User: A tryptophan sits on a strand of chorismate lyase from an uncultured bacterium, facing a 63-residue minibinder.

The target sequence is: MQYTIWQKYRESLNVPAYLHPWILHEGSFMKHLKQKGILDARVQLLNQSWQFPLTDEKQYTGIPNRTYALVREVLILSEDQKWMVARTIVPRQTLTGKQRQLAGLKNRALGSVLFKEPAISRSEFEMTYLPIKNSYHALLKAAGFQDHRLWARRSLFYWQNKPLLLIEIFLPDMKLL

The starting binder is: NENLETVKRLFKRLGQPFTKEDEKFFKKVFREMDEDDEILAGGDFEQTEANLLSKVQIYLEEQ

The predicted pose of the binder on its target:
């Protein structure tokens, strides 16, 4: 299995200009699309299941080997465009209290829950330029982009000091913005 | 149960022995997952063969 190499933002990474408004944006992706004039964006659930996280995901979240987590994968799209795929890793210990609602999101945006909470903080973003052969191949295939090189970012959210990992893979239609 | 039988077939397909330790581990995991699914998601999450294959591959990689 390919090991994804994540790096903190630096200008020397040469992130394309069309992603500059997005790659470090800390707010809701859905609200940011609206601010750019995209009024018909919606979330499509691709997968939500109990899975063992990938090695780099375990290392980043602190989830031990042989330990499952809630894995949620969505496509964010409009009628004629596909904007982004998101992969969320929720450790079992995070699924307590209010955070339990994460298991029942269905087609609701993750940000509709996370950004309502005053005790949410977010790590610095790390990013990668994914090769065609990468650890997210099945997710990208479900979205129709398995043959593309794509920029992705990741960050940890801390909701009442309980972590969750968000991975965001920007799709080619982002160039239209 | 059905998930355990599928895991056994996947080990065989991958040319890997399925030991008593592997069986004990997957029995425990599936029991815990069923409990979590029932409490948190109302029993909605199914373990597809693709999801089970992903679990087996990651499990074997971590050994």
């Amino acid at each position: 299995m390919q090991y994804t190499i994540w790096q903190k933002y630096r200008e020397s990474l040469n992130v394309p200009a069309y992603l500059h408004p997005w790659i470090l944006h800390e707010g809701s992706f859905m609200k940011h699309l609206k601010q750019k004039g995209i009024l018909d964006a919606r979330v499509q659930l691709l997968n939500q299941s109990w899975q063992f996280p990938l090695t780099d995901e375990k290392q980043y979240t602190g989830i031990p080997n042989r330990t499952y987590a809630l894995v949620r994968e969505v496509l964010i799209l409009s009628e004629d465009q596909k904007w982004m795929v998101a992969r969320t890793i929720v450790p079992r210990q995070t699924l307590t209290g209010k955070q339990r609602q994460l298991a029942g999101l269905k087609n609701r945006a993750l940000g509709s829950v996370l950004f309502k909470e005053p005790a949410i903080s977010r790590s610095e973003f790390e990013m990668t330029y994914l090769p065609i052969k990468n650890s997210y191949h099945a997710l990208l295939k479900a979205a129709g982009f398995q043959d593309h090189r794509l920029w992705a970012r990741r960050s940890l959210f801390y909701w009442q000091n309980k972590p969750l990992l968000l991975i965001e893979i920007f799709l080619p239609d982002m160039k239209l913005l | 149960n059905e998930n355990l039988e599928t895991v056994k077939r996947l080990f065989k397909r991958l040319g890997q022995p399925f030991t008593k330790e592997d069986e004990k581990f997957f029995k425990k995991v599936f029991r815990e997952m069923d409990e979590d699914d029932e409490i948190l998601a109302g029993g909605d999450f199914e373990q597809t063969e693709a999801n089970l294959l992903s679990k087996v591959q990651i499990y074997l990689e971590e050994q």

How should I read the results?

Model: Every structure and verdict here is computed, and no affinity is measured. Each step mutates the running best, initially the starting binder, and is compared with it.

User: Binder loop residues Gln47 and Gln63 only graze target Trp50 and Arg66, respectively. What would you expect from Q47L+Q63A?

Model: Expect much weaker predicted binding, so the start stays. The model finds no reliable placement for this variant, and such faint original contacts do not explain why.

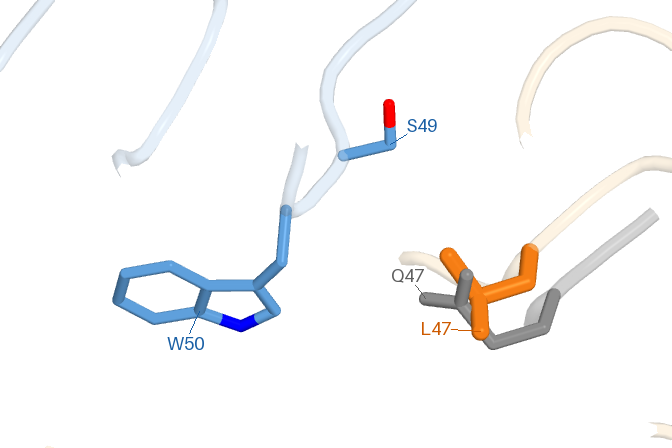
Q47L beside target Ser49 and Trp50, with the old side chain gray, the new one orange and target residues blue. Each close-up shows one of several predicted models, with close polar atoms joined by dashes; the discussion ignores those that don't recur across predictions.

User: Binder Met33, in helix 2, lies against target Trp50 and Tyr68. Binder Lys55, in helix 3, touches target Phe52 and hydrogen-bonds to Gln51 and the Trp50 backbone. Does M33I+K55M make association less stable?

Model: No, it is predicted to become more stable, and this is the new running best. Ile33 keeps the old contacts, while Met55 gives up the hydrogen bonds but stays on target Phe52. A nonpolar chain may suit that ring better, though neither mutation is tested alone.

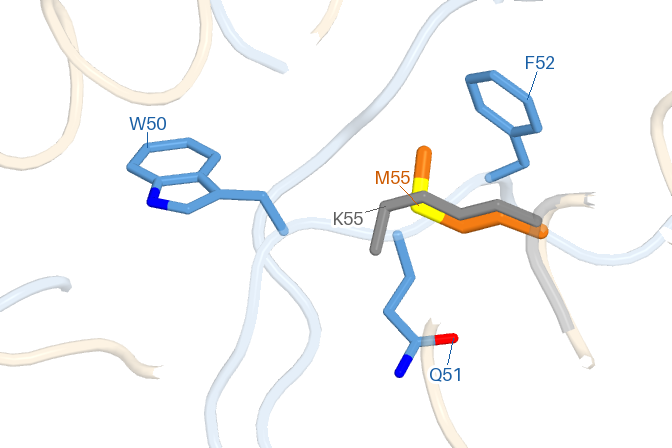
K55M with target Trp50, Gln51 and Phe52.

User: I only have budget for improvements. Binder Phe26 in helix 2 and Asp44 in the loop make no lasting target contact. Does F26W+D44V qualify?

Model: It qualifies: predicted binding goes up, and both mutations carry forward. The larger Trp26 reaches target Phe52, plausibly extending the nonpolar interface. Val44 still makes no lasting contact, so its share is unclear.

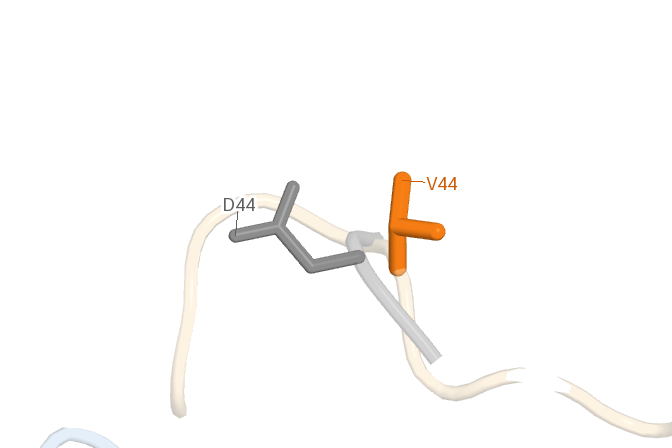
D44V, with no target residue near enough to draw.

User: Next is I33D+M55Q+E62L. Ile33 touches target Trp50 and Tyr68, and Met55 touches target Gln51 and Phe52. Glu62, in helix 3, forms a salt bridge with target Lys58, touches Asn65 and hydrogen-bonds to the Arg66 backbone. What should I expect?

Model: Far weaker predicted binding, with no dependable pose. Putting polar groups against aromatic rings and removing a charge partner could each contribute.

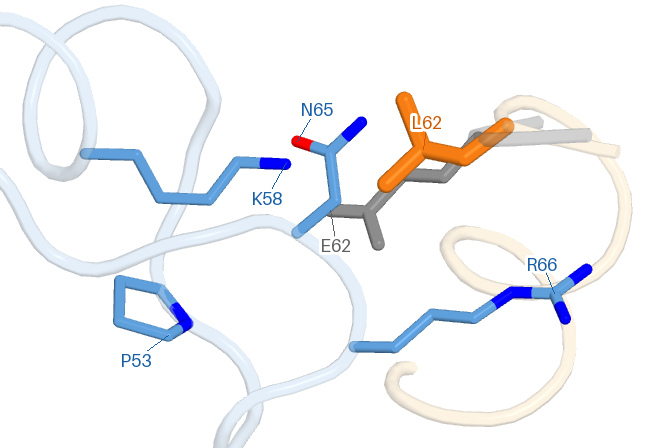
E62L laid onto the earlier design's pose, near target Pro53, Lys58, Asn65 and Arg66.

User: Binder Asp36, in helix 2, touches target Trp50, hydrogen-bonds to Tyr68 and pairs with Arg92. Met55 and Glu62 sit as before. Does D36Q+M55V+E62T destabilize the complex?

Model: Yes, sharply in the prediction, so it is discarded. Val55 keeps its neighbors, but Gln36 and Thr62 lose the salt bridges to target Arg92 and Lys58. Removing both acids may be the cost.

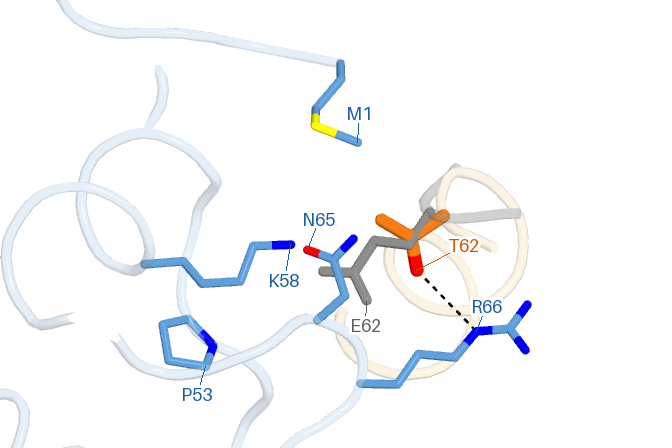
E62T among target Met1, Pro53, Lys58, Asn65 and Arg66.

User: Binder Leu40, in helix 2, touches target Trp50, Arg100 and Ala103. Phe45, in the binder loop, meets target Gln48, Trp50, Leu70 and Ala103. Is L40F+F45K worth funding?

Model: No, predicted binding goes down. Phe40 adds target Leu95, but Lys45 keeps only a backbone hydrogen bond with target Gln48. Losing the ring's packing is the likelier problem.

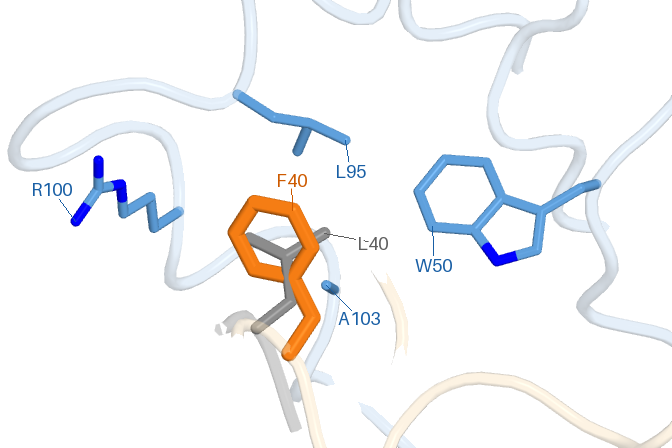
L40F with target Trp50, Leu95, Arg100 and Ala103.

User: Binder Gly43, in the loop, has no lasting contact, and Asn51, in helix 3, hydrogen-bonds to target Ser49 and Gln51. What does G43L+N51Q do?

Model: Expect roughly unchanged binding, so the running best stays. Leu43 touches target Ala103 and makes a backbone hydrogen bond to Gln48, and binder Gln51 now bonds to target Asn47. Binder Gln47 and Tyr59 lose contact with target Trp50 and Phe52, respectively, perhaps offsetting the gains.

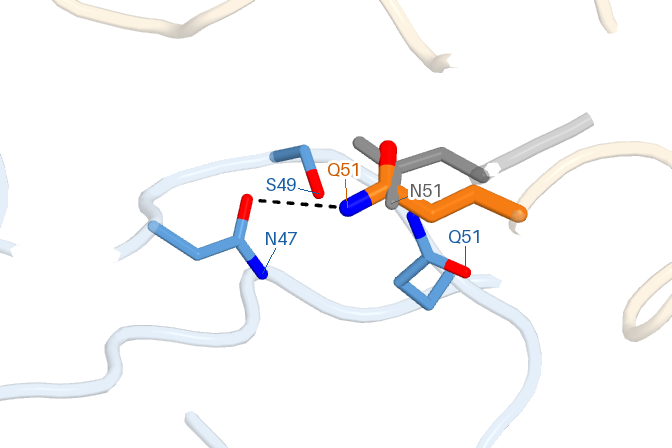
N51Q with target Asn47, Ser49 and Gln51.

User: Binder Asp37, in helix 2, hydrogen-bonds to target Trp50. Does combining it with that pair, as D37T+G43L+N51Q, loosen the complex?

Model: No, the complex is predicted to be more stable, and it becomes the running best. Thr37 keeps the bond to target Trp50, and binder Gln51 bonds to both target Asn47 and Ser49. D37T is the only difference from the previous step, so it tips the balance in this background, possibly by providing the hydrogen bond without a charge beside the ring.

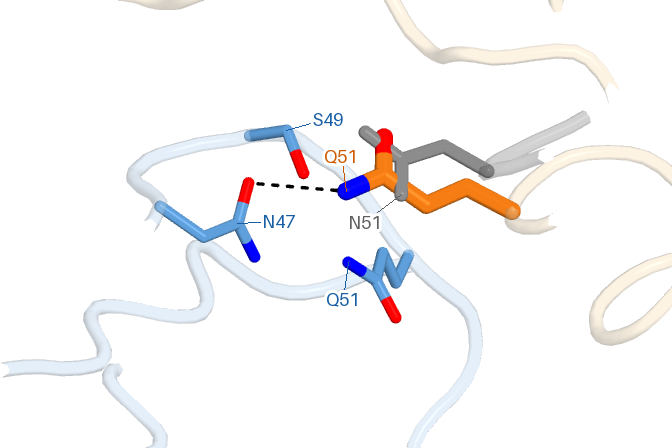
N51Q in the triple variant, with target Asn47, Ser49 and Gln51.

User: Binder Val29, in helix 2, touches target Tyr68. Phe45 now rests along target Leu45, Asn47 and Gln48. Does V29L+F45K make the cut?

Model: It doesn't; modelled binding falls. Leu29 adds target Phe52, but Lys45 again retains only the backbone bond to target Gln48. A flexible, charged chain seems a poor substitute for the ring.

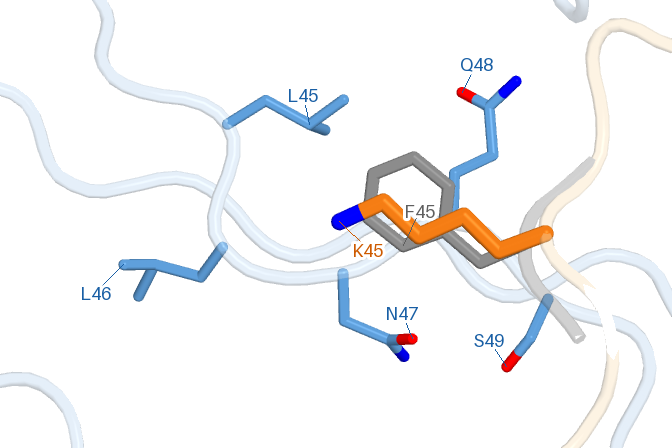
F45K along the target strand from Leu45 to Ser49.

User: Binder Trp26 touches target Phe52, Thr37 bonds to target Trp50, and Glu62 pairs with target Lys58. What would you expect from W26M+T37F+E62D?

Model: A large drop in predicted binding. Met26 and Phe37 both lose contact, and binder Phe45 loses its backbone bond to target Gln48. Asp62 keeps the salt bridge, so that pairing is apparently not enough.

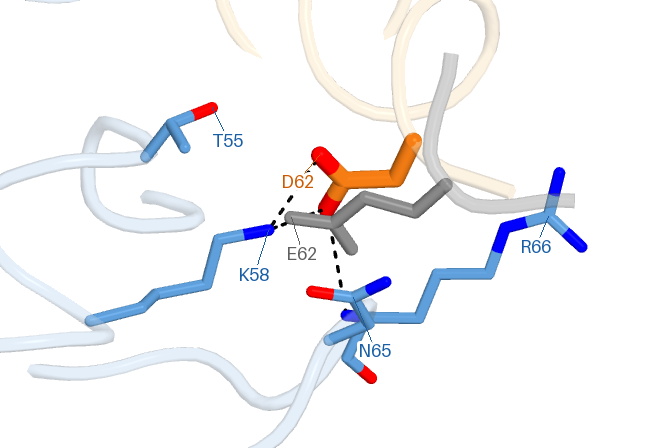
E62D with target Thr55, Lys58, Asn65 and Arg66.

User: Binder Glu32, in helix 2, pairs with target Arg92 and meets Tyr68 through packing and a backbone hydrogen bond. Val44 now nestles against target Ser49, Trp50 and Leu70. Is association less stable with E32H+V44M?

Model: Yes, far less in the model. The binder shifts, and neither new residue holds a contact. Methionine may be too long for the space valine fills, but the histidine could also be responsible.

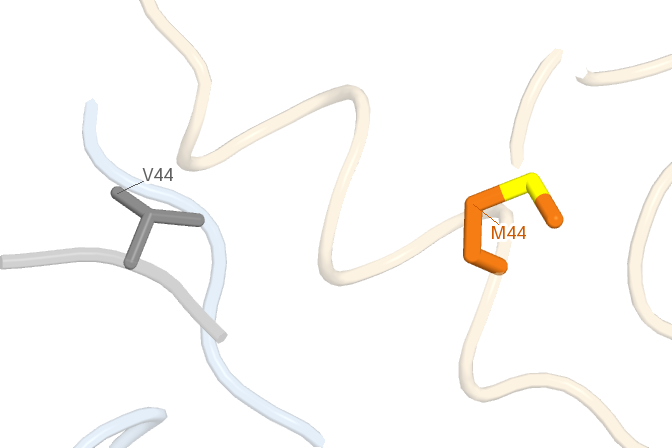
V44M with the old binder laid onto the new pose and no target residue near enough to draw.

User: Leu40 still touches target Trp50, Arg100 and Ala103, while binder Glu46, in the loop, has no regular partner. Does L40F+E46P earn a place in my budget?

Model: No, predicted binding is flat. Phe40 again reaches target Leu95, and Pro46 stays clear of the target. This suggests that F45K accounts for the earlier loss with L40F.

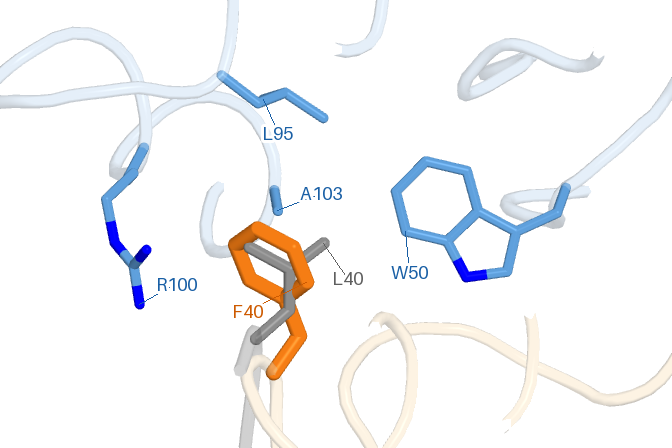
L40F against target Trp50, Leu95, Arg100 and Ala103.

User: Binder Leu43 touches target Ala103 and bonds through its backbone to Gln48, and Glu62 holds target Lys58, Asn65 and Arg66. What about L43Y+E62L?

Model: Expect much weaker binding. Tyr43 spreads over target Ala103, Gly104 and Lys106 but loses the Gln48 bond, and Leu62 loses all its partners. Extra surface seemingly cannot replace those polar links.

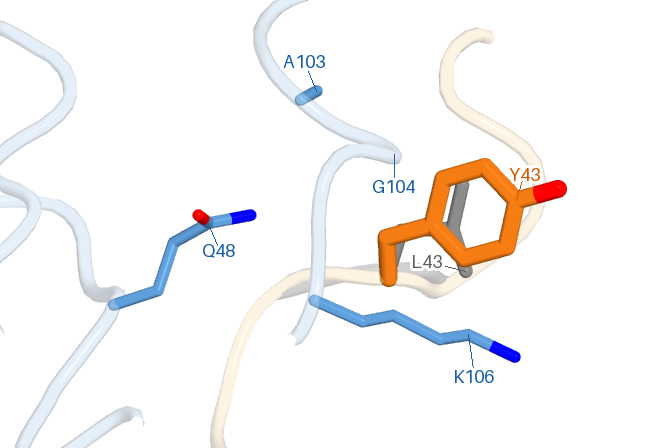
L43Y with target Gln48, Ala103, Gly104 and Lys106.

User: With Glu32 on target Tyr68 and Arg92, and Phe45 along the target strand, does E32P+F45T weaken association?

Model: Yes, the predicted loss is large, and no convincing pose emerges. Proline may distort helix 2, while threonine offers much less surface than phenylalanine.

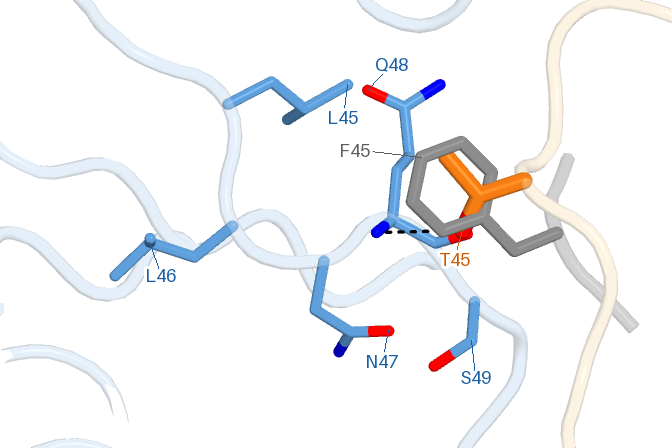
F45T beside target residues Leu45 through Ser49.

User: Binder Ile39, in helix 2, touches target Arg100. Glu32 still meets target Tyr68 and Arg92, and Leu43 meets target Gln48 and Ala103. Does E32L+I39L+L43R count as an improvement?

Model: No, computed binding is about level. Leu39 only brushes target Arg100, and Arg43 preserves the leucine's contacts. Leu32 loses the salt bridge but stays on target Tyr68, suggesting that this contact matters more than the charge.

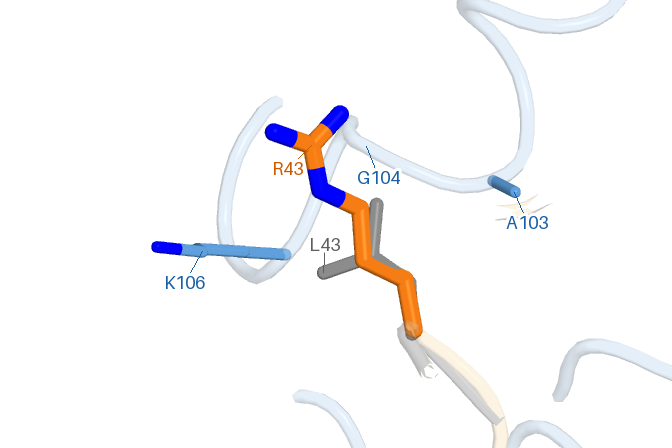
L43R near target Ala103, Gly104 and Lys106.

User: Binder Lys28 and Glu35, in helix 2, make no lasting contact, and Leu40 sits as before. What would you expect from K28E+E35A+L40F?

Model: Roughly unchanged predicted binding, so it is not kept. Glu28 and Ala35 stay off the target, and Phe40 has the same neighbors as leucine. The extra bulk appears to bring little.

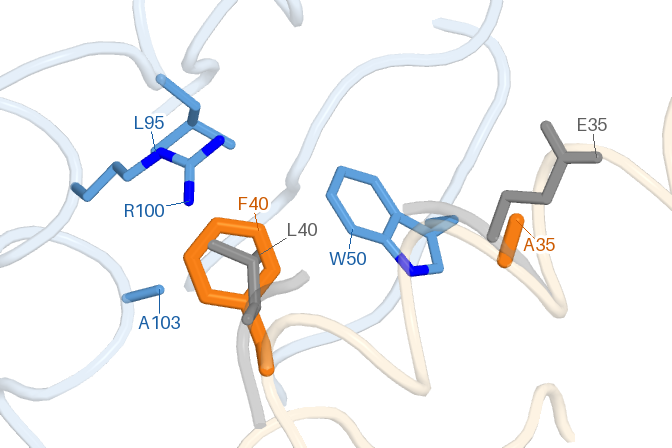
L40F and E35A, with target Trp50, Leu95, Arg100 and Ala103.

User: Trp26 rests on target Phe52, and Glu62 links to target Lys58 and Arg66. Does W26I+E62Y make the complex less stable?

Model: Yes, much less by prediction. Ile26 no longer reaches target Phe52. Tyr62 touches target Lys58, Asn65 and Arg66, but without the salt bridge or hydrogen bond. Either loss could matter.

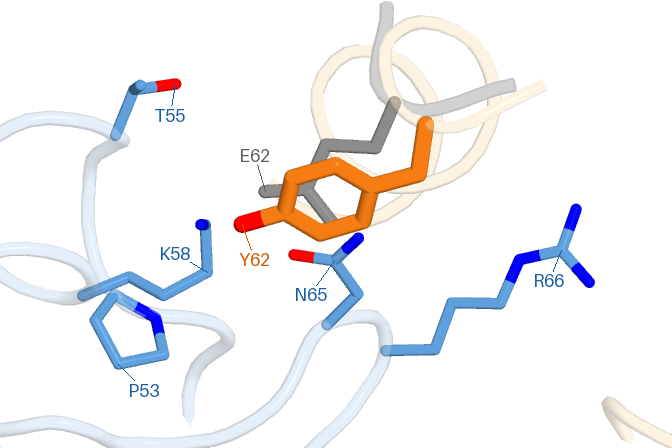
E62Y among target Pro53, Thr55, Lys58, Asn65 and Arg66.

User: Binder Phe25, in helix 2, touches target Phe52 and Arg66. Tyr59, in helix 3, lies against that arginine and makes a backbone hydrogen bond to it. Is F25V+Y59Q worth paying for?

Model: No, predicted binding falls steeply. Val25 keeps only target Arg66, and Gln59 just skims Phe52 and Arg66. Broad rings probably cover this patch better than these replacements.

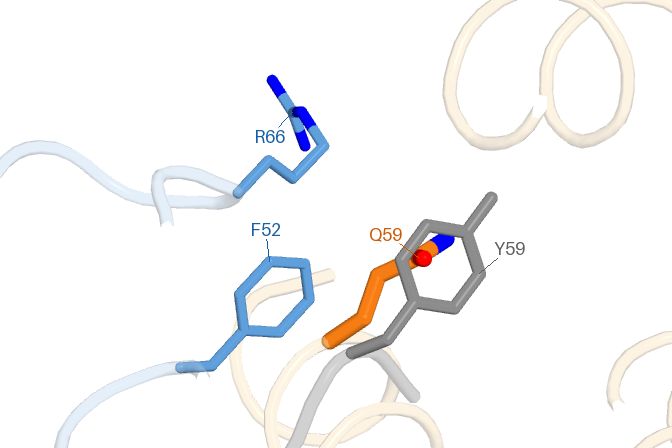
Y59Q with target Phe52 and Arg66.

User: Phe45 lies along target Leu45, Asn47 and Gln48, and Tyr59 against target Arg66. What would you expect from F45Y+Y59L?

Model: Weaker predicted binding, so the running best stands. Tyr45 keeps the backbone bond to target Gln48 but no longer nestles against that residue. Leu59 touches target Phe52 and Arg66 without the hydrogen bond. Either change might explain the drop.

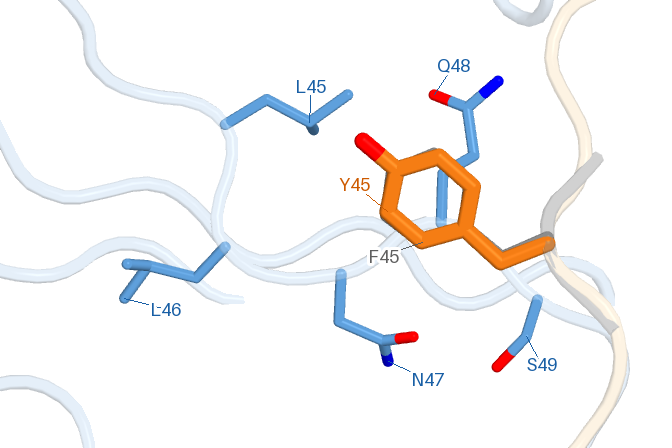
F45Y along target Leu45, Leu46, Asn47, Gln48 and Ser49.

User: Which design is best overall?

Model: The one from step eight, carrying F26W+M33I+D37T+G43L+D44V+N51Q+K55M. It is predicted to bind far better than the start, with a confidently modelled interface.

Its sequence is: NENLETVKRLFKRLGQPFTKEDEKFWKKVFREIDEDTEILAGLVFEQTEAQLLSMVQIYLEEQ

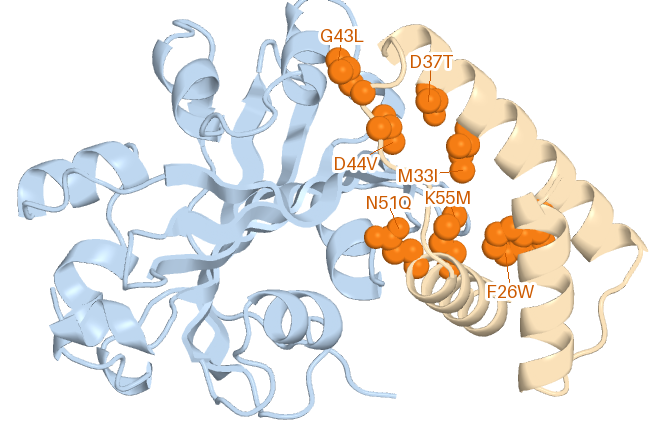
The final complex, with the target pale blue, the binder pale orange and side chains that differ from the start as orange spheres.

User: What does this target want from a binder?

Model: The predictions favor nonpolar cover for its aromatic residues. Binder Phe25, Trp26, Met55 and Ile58 surround target Phe52, while binder Val29, Ile33, Leu40 and Val44 cover target Tyr68 and Trp50. A small, neutral hydrogen-bonding residue, Thr37, suits the spot beside that tryptophan. Along the target strand, they favor phenylalanine at binder position 45, backbone bonds to target Gln48, and binder Gln51 reaching target Asn47 and Ser49.

Around that core, they favor binder Asp36 facing target Arg92, Tyr59 against target Arg66, and Glu62 facing target Lys58. Every variant that replaces Glu62 fares far worse, though each carries other mutations. Leucine at binder position 32, phenylalanine at 40 and arginine at 43 appear tolerated without benefit.

They disfavor variants that shrink the binder's contacting rings, put lysine at 45, bring charge to 33 or place proline within helix 2. Since mutations come in groups, these preferences are inferences, and a new contact is no guarantee of stronger predicted binding.